# Editing a nanobody against an SSI family inhibitor

The starting design was a 118-residue nanobody that lay across the strands and neighboring loops of its target, an SSI family serine proteinase inhibitor from Streptosporangiaceae.

Target sequence: MKARTKSLVVTVARGEAGTKPQRFALLSCSSALGTHPAPGKACPMLEKAGGDPANLQPDPAVACPMLFDPVTVTASGIWNDAYVRFEHTYGNACQLRAMTGAIFAF

Starting binder sequence: EVQLVESGGGLVQPGGSLRLSCAASGYTSSIILMGWYRQAPGKGREFVAAILRSGATNYADSVKGRFTISRDNSKNTVYLQMNSLRAEDTAVYYCAAFTLSEYARLYWGQGTQVTVSS

Backbone model:
Amino acid sequence: MKARTKSLVVTVARGEAGTKPQRFALLSCSSALGTHPAPGKACPMLEKAGGDPANLQPDPAVACPMLFDPVTVTASGIWNDAYVRFEHTYGNACQLRAMTGAIFAF
Amino acid sequence: EVQLVESGGGLVQPGGSLRLSCAASGYTSSIILMGWYRQAPGKGREFVAAILRSGATNYADSVKGRFTISRDNSKNTVYLQMNSLRAEDTAVYYCAAFTLSEYARLYWGQGTQVTVSS
Repeated sequence: MKARTKSLVVTVARGEAGTKPQRFALLSCSSALGTHPAPGKACPMLEKAGGDPANLQPDPAVACPMLFDPVTVTASGIWNDAYVRFEHTYGNACQLRAMTGAIFAF
Repeated sequence: EVQLVESGGGLVQPGGSLRLSCAASGYTSSIILMGWYRQAPGKGREFVAAILRSGATNYADSVKGRFTISRDNSKNTVYLQMNSLRAEDTAVYYCAAFTLSEYARLYWGQGTQVTVSS
């Protein structure tokens, strides 16, 4: 049985749109050729979410400030033969980290 | 299917410059990321630089400030401008493309040799 592709291009952009990202990574959970700095932390989170960041569970131990400094993230790729397309705007970087852990921490 | 063809490699003295090109052909609308990896003799292939269709870039720490990746979306071509070359930059440089058509794949070119030597 061959391992299926689990690879996402993940982006981070300041503001409310993901069209001009400032940074990105190739997050590969099926190969060693990605560029993400911490796949060992990010990949288990995605496995629990079935490869879809919309299914991630927030960390209830994190309290974030009420600062509005929006950040928009995207994830695009293949997870077990399913296309993944995700885009979401978080109110600030703390909220992003609380909701997504290591996935967009690059 | 995607094909990648590299060019621009050669022999250069330390401190010199080279510009690599990689032309993509085939089903290029599926390409979302293009970049460069390199492989020195007896070592594994390592990441050098990558660029998204949007123009966002990512560089290995060892080349930041010396190498610049760019793309011409109209020609489906990426370039690697390599300045301030050092002996440790000697390697075969491979173009890579990540695609999202029917099955995510990382495609490779044939490689182009860069040699930095006095």

All structures and binding effects here were computed, and none was tested experimentally. Numbering is sequential along each chain, not by an antibody scheme.

The binder's Leu33, Ala50, Leu52, Ala56 and Asn58 surrounded target Phe24. In the third binding loop, CDR3, Phe98 rested on target Ser7, Val9 and Leu26, while binder Tyr37, Leu106 and Trp108 gathered around the target's own Leu33. Each new design was made from the best so far, called the template.

## Design 1: Phe52 and Ile102

The binder received phenylalanine in place of Leu52, which lay against target Phe24, and isoleucine in place of Glu102, which grazed target Tyr83. Binding was expected to fall far below the template's. No reliable pose emerged, so crowding by the larger ring was only a possibility.

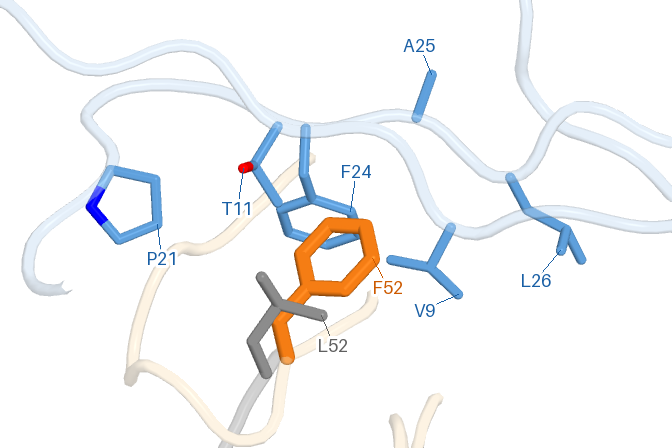
Phenylalanine (orange) in place of Leu52 (gray), overlaid on the earlier pose near target Val9 and Phe24 (blue). The close-ups each come from a single predicted structure, whose polar contacts are dashed; the text counts only contacts that most of the models share.

## Design 2: Ala101 and Gly103

CDR3 took alanine in place of Ser101, whose backbone hydrogen-bonded to target Tyr83, and glycine in place of Tyr103, which brushed target Thr5. The prediction was improved binding, and this became the template. Both new residues lightly touched target Tyr83, and Gly103 also skimmed target Ile78. Such sparse contacts did not explain the gain, though glycine may have let the loop settle.

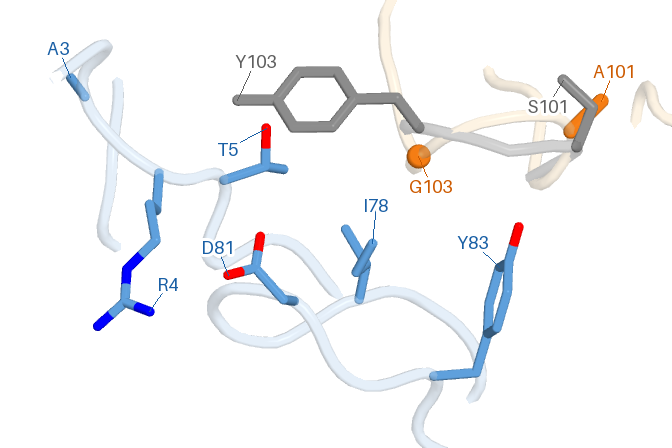
Alanine and glycine in place of Ser101 and Tyr103, near target Thr5, Ile78 and Tyr83.

## Design 3: Phe52 and Ile57

CDR2 carried phenylalanine in place of Leu52 and isoleucine in place of Thr57, which met target Phe24 closely and faintly, respectively. The binder likely ranked far below the template and could not be placed reliably. Suspicion fell on Phe52, shared with design 1, although neither design isolated it.

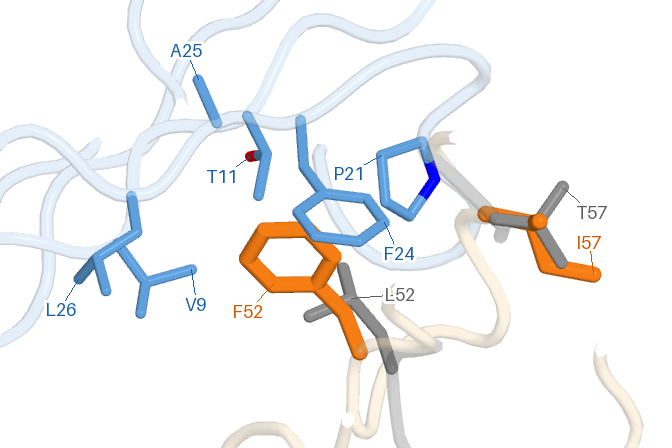
Phenylalanine and isoleucine in place of Leu52 and Thr57, overlaid on the earlier pose near target Phe24.

## Design 4: Tyr98, Met100 and Lys102

Tyrosine went in place of Phe98, which covered target Ser7, Val9 and Leu26; methionine in place of Leu100, which covered target Ser76 and Gly77; and lysine in place of Glu102, whose backbone bonded to target Tyr83. Binding was expected to stay about level, so the template was kept.

Tyr98 added hydrogen bonds to target Ser7 and Ile78, and Met100 reached target Arg85. However, Lys102 made no lasting contact and binder Ala104 left target Ile78, so gains and losses may have canceled.

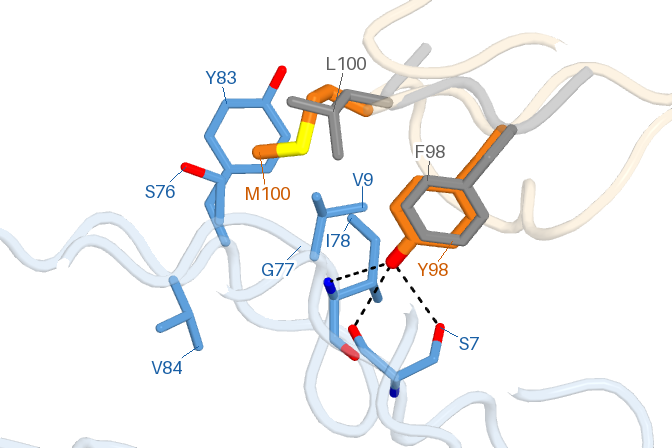
Tyrosine and methionine in place of Phe98 and Leu100, near target Ser7, Ile78 and Tyr83.

## Design 5: Met57 and Val58

The edits were methionine in place of Thr57, at the fringe of target Phe24, and valine in place of Asn58, which pressed against that residue and hydrogen-bonded to its backbone. The prediction was much weaker binding than the template's. No dependable pose resulted, but valine's side chain cannot form hydrogen bonds, a plausible cost.

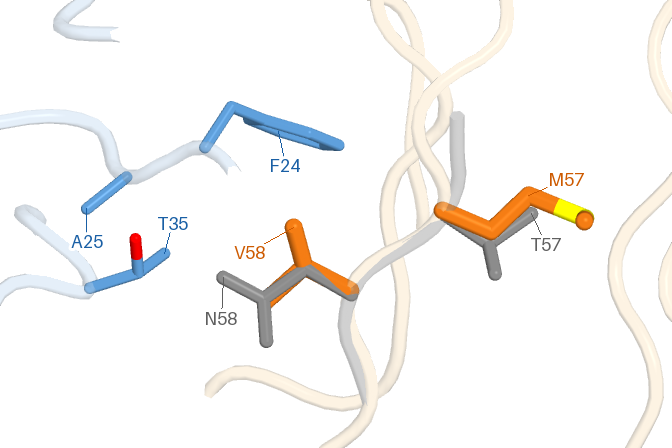
Methionine and valine in place of Thr57 and Asn58, overlaid on the earlier pose near target Phe24 and Thr35.

## Design 6: Leu98, Tyr100 and Lys106

This design put leucine in place of Phe98 and tyrosine in place of Leu100, both on the target's strands, and lysine in place of Leu106, which leaned on target Leu33. It likely ranked far below the template.

Leu98 kept only target Leu26, and binder Ala104 lost target Ile78. Tyr100 hydrogen-bonded to target Ser7, and Lys106 to the backbone of target Leu33, but these bonds apparently could not repay the lost nonpolar packing.

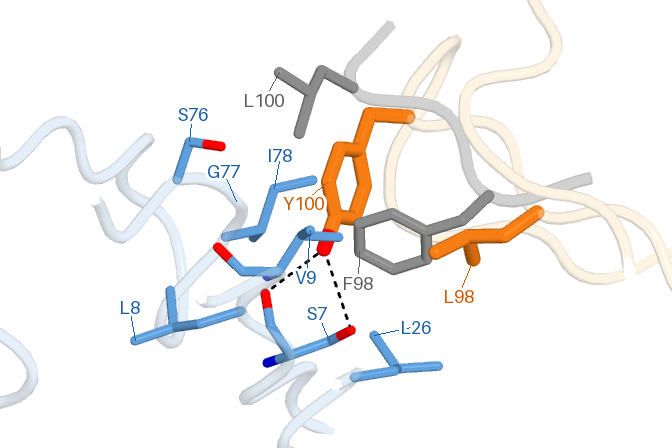
Leucine and tyrosine in place of Phe98 and Leu100, near target Ser7, Val9 and Leu26.

## Design 7: Arg54 and Met98

Arginine stood in place of Ser54, which skimmed target Thr19 and Pro21, and methionine in place of Phe98, which spanned target Ser7, Val9 and Leu26. Binding was expected to drop sharply from the template's. Arg54 met target Thr19 and bonded to the backbone of target Gly18, but Met98 missed target Leu26. A flexible chain may have substituted poorly for a flat ring.

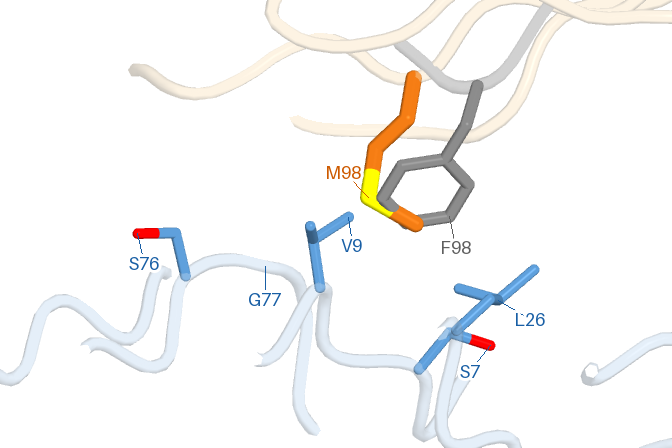
Methionine in place of Phe98, near target Ser7, Val9 and Leu26.

## Design 8: Leu32, Met33 and Thr100

CDR1 took leucine in place of Ile32, on target Val9, and methionine in place of Leu33, on target Phe24. CDR3 took threonine in place of Leu100, on target Ser76 and Gly77. Predicted binding improved, and all three edits entered the template.

Leu32 and Met33 kept the old contacts and added target Ser76 and Leu26, respectively, while Thr100 lay against target Ile78 and Tyr83. Binder Leu52 also gained target Val9, and Phe98 gained target Gly77. A closer overall fit probably helped, though no single edit could be credited.

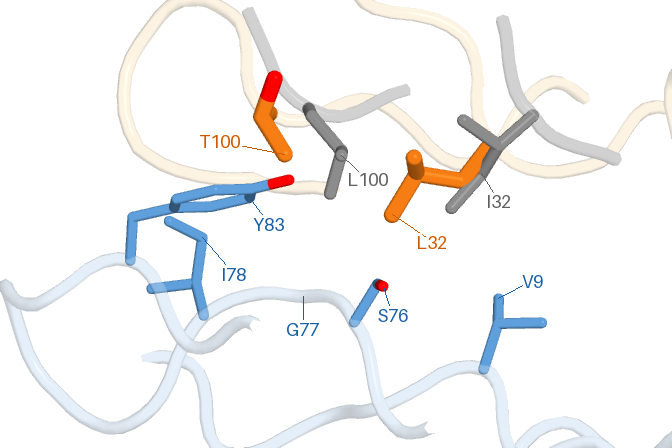
Leucine and threonine in place of Ile32 and Leu100, near target Val9, Ser76, Ile78 and Tyr83.

## Design 9: Tyr32, Lys57 and His98

The binder received tyrosine in place of Leu32 and histidine in place of Phe98, which shared target Val9, plus lysine in place of Thr57, which grazed target Phe24. It likely ranked far below the new template. No trustworthy pose was found; more polar rings may have suited the nonpolar valine poorly.

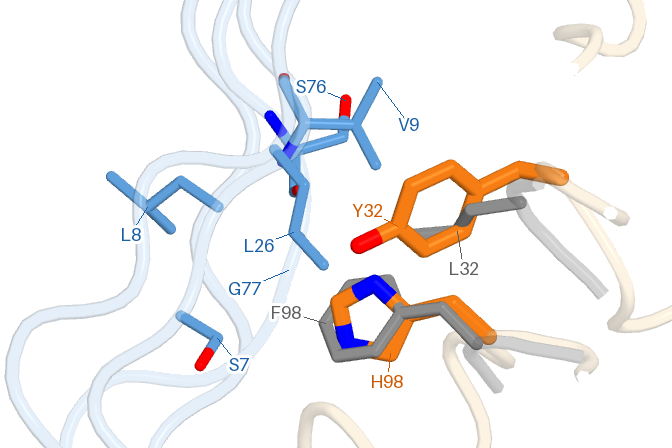
Tyrosine and histidine in place of Leu32 and Phe98, overlaid on the earlier pose near target Val9 and Leu26.

## Design 10: Trp51 and Gln58

Tryptophan went in place of Ile51, which hardly met target Phe24, and glutamine in place of Asn58, now hydrogen-bonded to both target Phe24 and Thr35. Binding was expected to fall far below the template's. Gln58 kept the Thr35 bond but lost the other, and binder Leu32, Leu52 and Phe98 each shed a contact. The longer amide or the bulky tryptophan may have disturbed the fit.

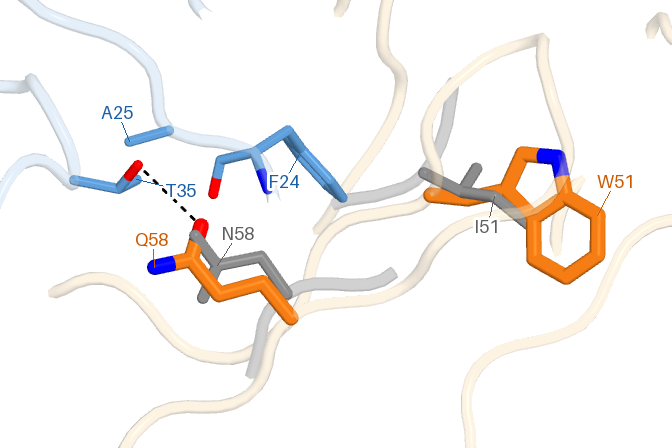
Tryptophan and glutamine in place of Ile51 and Asn58, near target Phe24 and Thr35.

## Design 11: Leu98 and Asp103

CDR3 carried leucine in place of Phe98, which covered target Ser7, Val9, Leu26 and Gly77, and aspartate in place of Gly103, whose backbone now bonded to target Thr5. The prediction was weaker binding than the template's. Leu98 merely brushed target Val9 and Leu26, and Asp103 held no stable contact; either loss could have mattered.

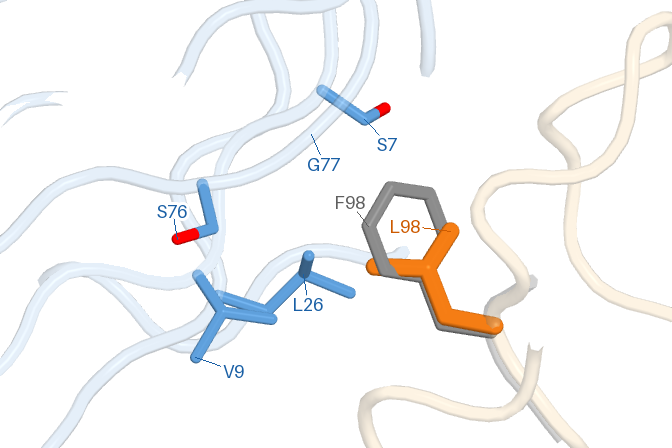
Leucine in place of Phe98, near target Val9 and Leu26.

## Design 12: Leu57 and Tyr98

The edits were leucine in place of Thr57, at the edge of target Phe24, and tyrosine in place of Phe98, on the patch around target Val9. The binder likely ranked below the template. Leu57 remained peripheral, while Tyr98 hydrogen-bonded to target Ser7 but lost target Gly77. As in design 4, extra bonds brought no predicted net gain, perhaps because the hydroxyl had to give up water to form them.

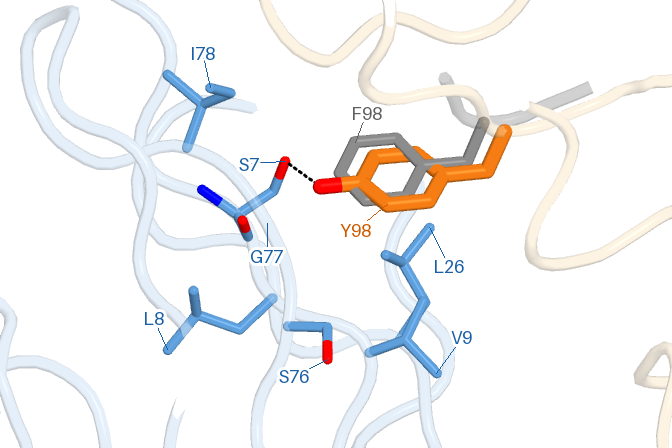
Tyrosine in place of Phe98, near target Ser7, Val9 and Gly77.

## Design 13: Val56 and Gly104

Valine stood in place of Ala56, which rested on target Phe24, and glycine in place of Ala104, which rested on target Ile78. Binding was expected to increase, and this became the template. Val56 contacted target Pro21, Gln22, Arg23 and Phe24, while the Gly104 backbone bonded to target Thr5. Valine's branches probably filled spare room, and glycine may have eased the loop's turn; their shares could not be separated.

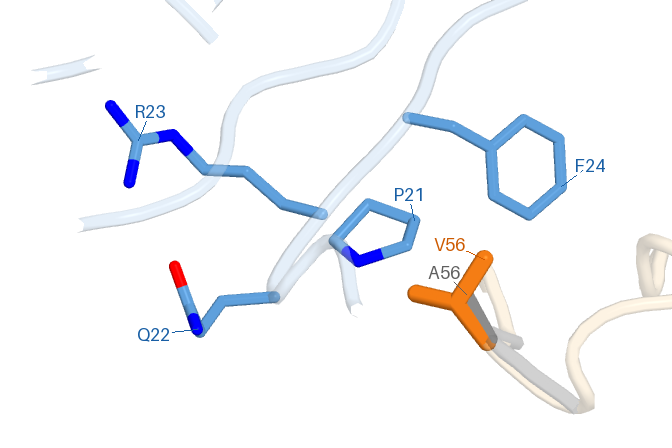
Valine in place of Ala56, near target Pro21, Gln22, Arg23 and Phe24.

## Design 14: Tyr54 and Leu104

This design put tyrosine in place of Ser54, loosely touching target Thr19 and Pro21, and leucine in place of Gly104, bonded to target Thr5. Predicted binding weakened greatly relative to the template. Tyr54 met target Pro21 and Leu104 met target Ser7, but that Thr5 bond vanished, and binder Leu32, Leu52 and Thr100 lost contacts. Added bulk may have wedged the surfaces apart.

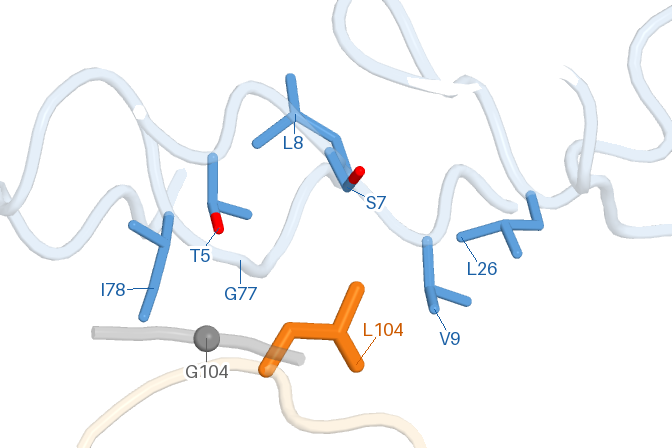
Leucine in place of Gly104, near target Thr5, Ser7 and Ile78.

## Design 15: Ile33 and Lys58

Two binder residues contacting target Phe24 changed, with isoleucine in place of Met33 and lysine in place of Asn58. The design likely ranked far below the template. Ile33 traded target Leu26 for Val9, and binder Val56 lost target Gln22 and Arg23. Lys58 lay against target Phe24 and Thr35 without either hydrogen bond, suggesting again that asparagine's short amide mattered.

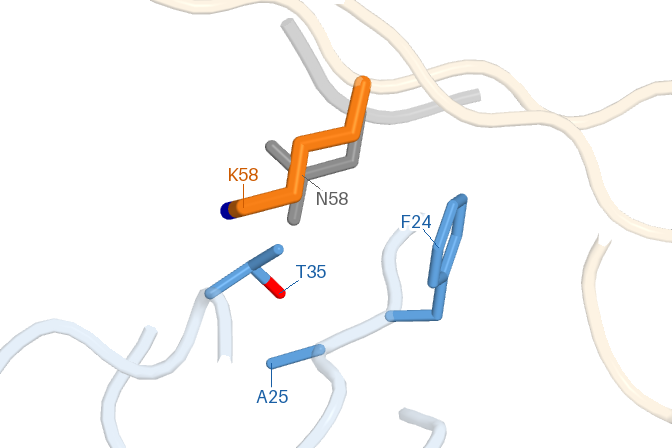
Lysine in place of Asn58, near target Phe24 and Thr35.

## Design 16: Ile98 and Ala103

CDR3 took isoleucine in place of Phe98, which bridged the target's strands, and alanine in place of Gly103, bonded to target Thr5. Binding was expected to decrease steeply from the template's. Ile98 kept only target Val9 and Leu26, Ala103 lacked the bond, and binder Met33, Leu52 and Asn58 each lost an interaction. The ring's reach, glycine's flexibility or both were probably missed.

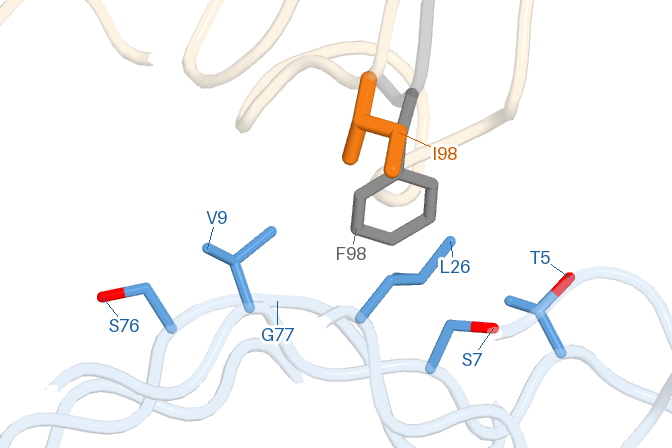
Isoleucine in place of Phe98, near target Ser7, Val9, Leu26 and Gly77.

## Design 17: Phe33 and Phe52

Phenylalanine went in place of both Met33, which touched target Phe24 and Leu26, and Leu52, which touched target Val9 and Phe24. The prediction was far weaker binding than the template's. The binder shifted: Phe33 landed on target Thr35, Phe52 kept only target Phe24, and Leu32, Val56 and Asn58 lost packing. Two extra rings likely overfilled the space.

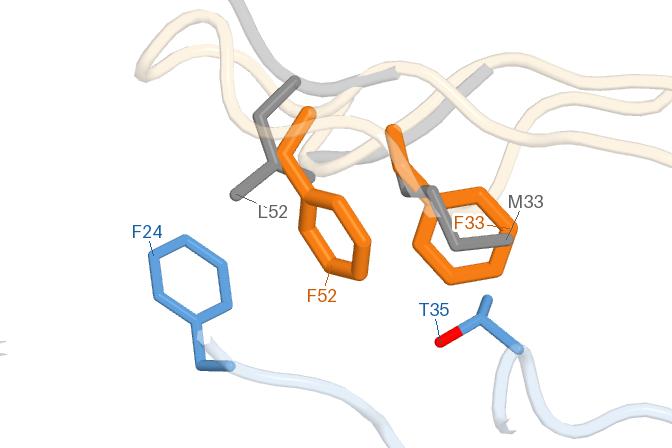
Phenylalanine in place of Met33 and Leu52, with the old binder overlaid on the new pose near target Phe24 and Thr35.

## The resulting binder

Design 13 was the best overall, with a confidently modeled interface and predicted binding far better than the start's. It carried Leu32, Met33, Val56, Thr100, Ala101, Gly103 and Gly104 from designs 2, 8 and 13.

Final binder sequence: EVQLVESGGGLVQPGGSLRLSCAASGYTSSILMMGWYRQAPGKGREFVAAILRSGVTNYADSVKGRFTISRDNSKNTVYLQMNSLRAEDTAVYYCAAFTTAEGGRLYWGQGTQVTVSS

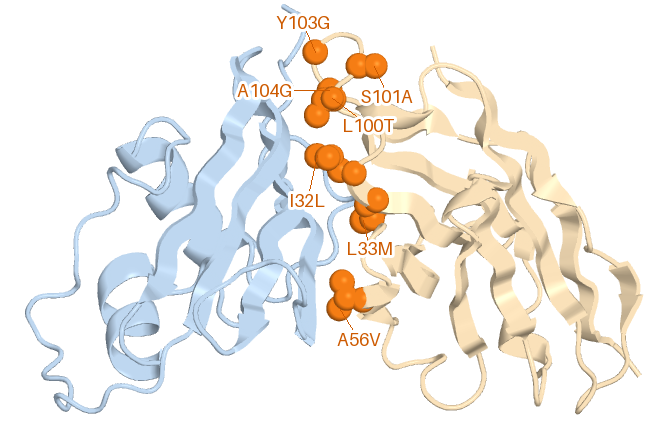
The final complex, with the target pale blue, the binder pale orange and side chains that differ from the start as orange spheres.

## What this target wants

Because edits always came in groups, preferences at single positions remain inferences. Around target Phe24 and Val9, the predictions favored medium-sized nonpolar side chains on the binder: Leu32, Met33, Leu52 and Val56. Beside them, they favored Asn58, whose short amide bonded to target Thr35 and the Phe24 backbone.

In CDR3, they favored the flat ring of Phe98 across the strands, compact Thr100 against target Ile78 and Tyr83, and glycines at 103 and 104 for backbone bonds to target Thr5. Binder Tyr37, Leu106 and Trp108 held target Leu33, and Phe47 met target Thr35, though the three aromatic framework residues were never varied.

The predictions argued against phenylalanine at binder position 52, replacing Asn58, aliphatic residues or histidine at 98, added bulk at 103 or 104, and trading close nonpolar packing for extra hydrogen bonds.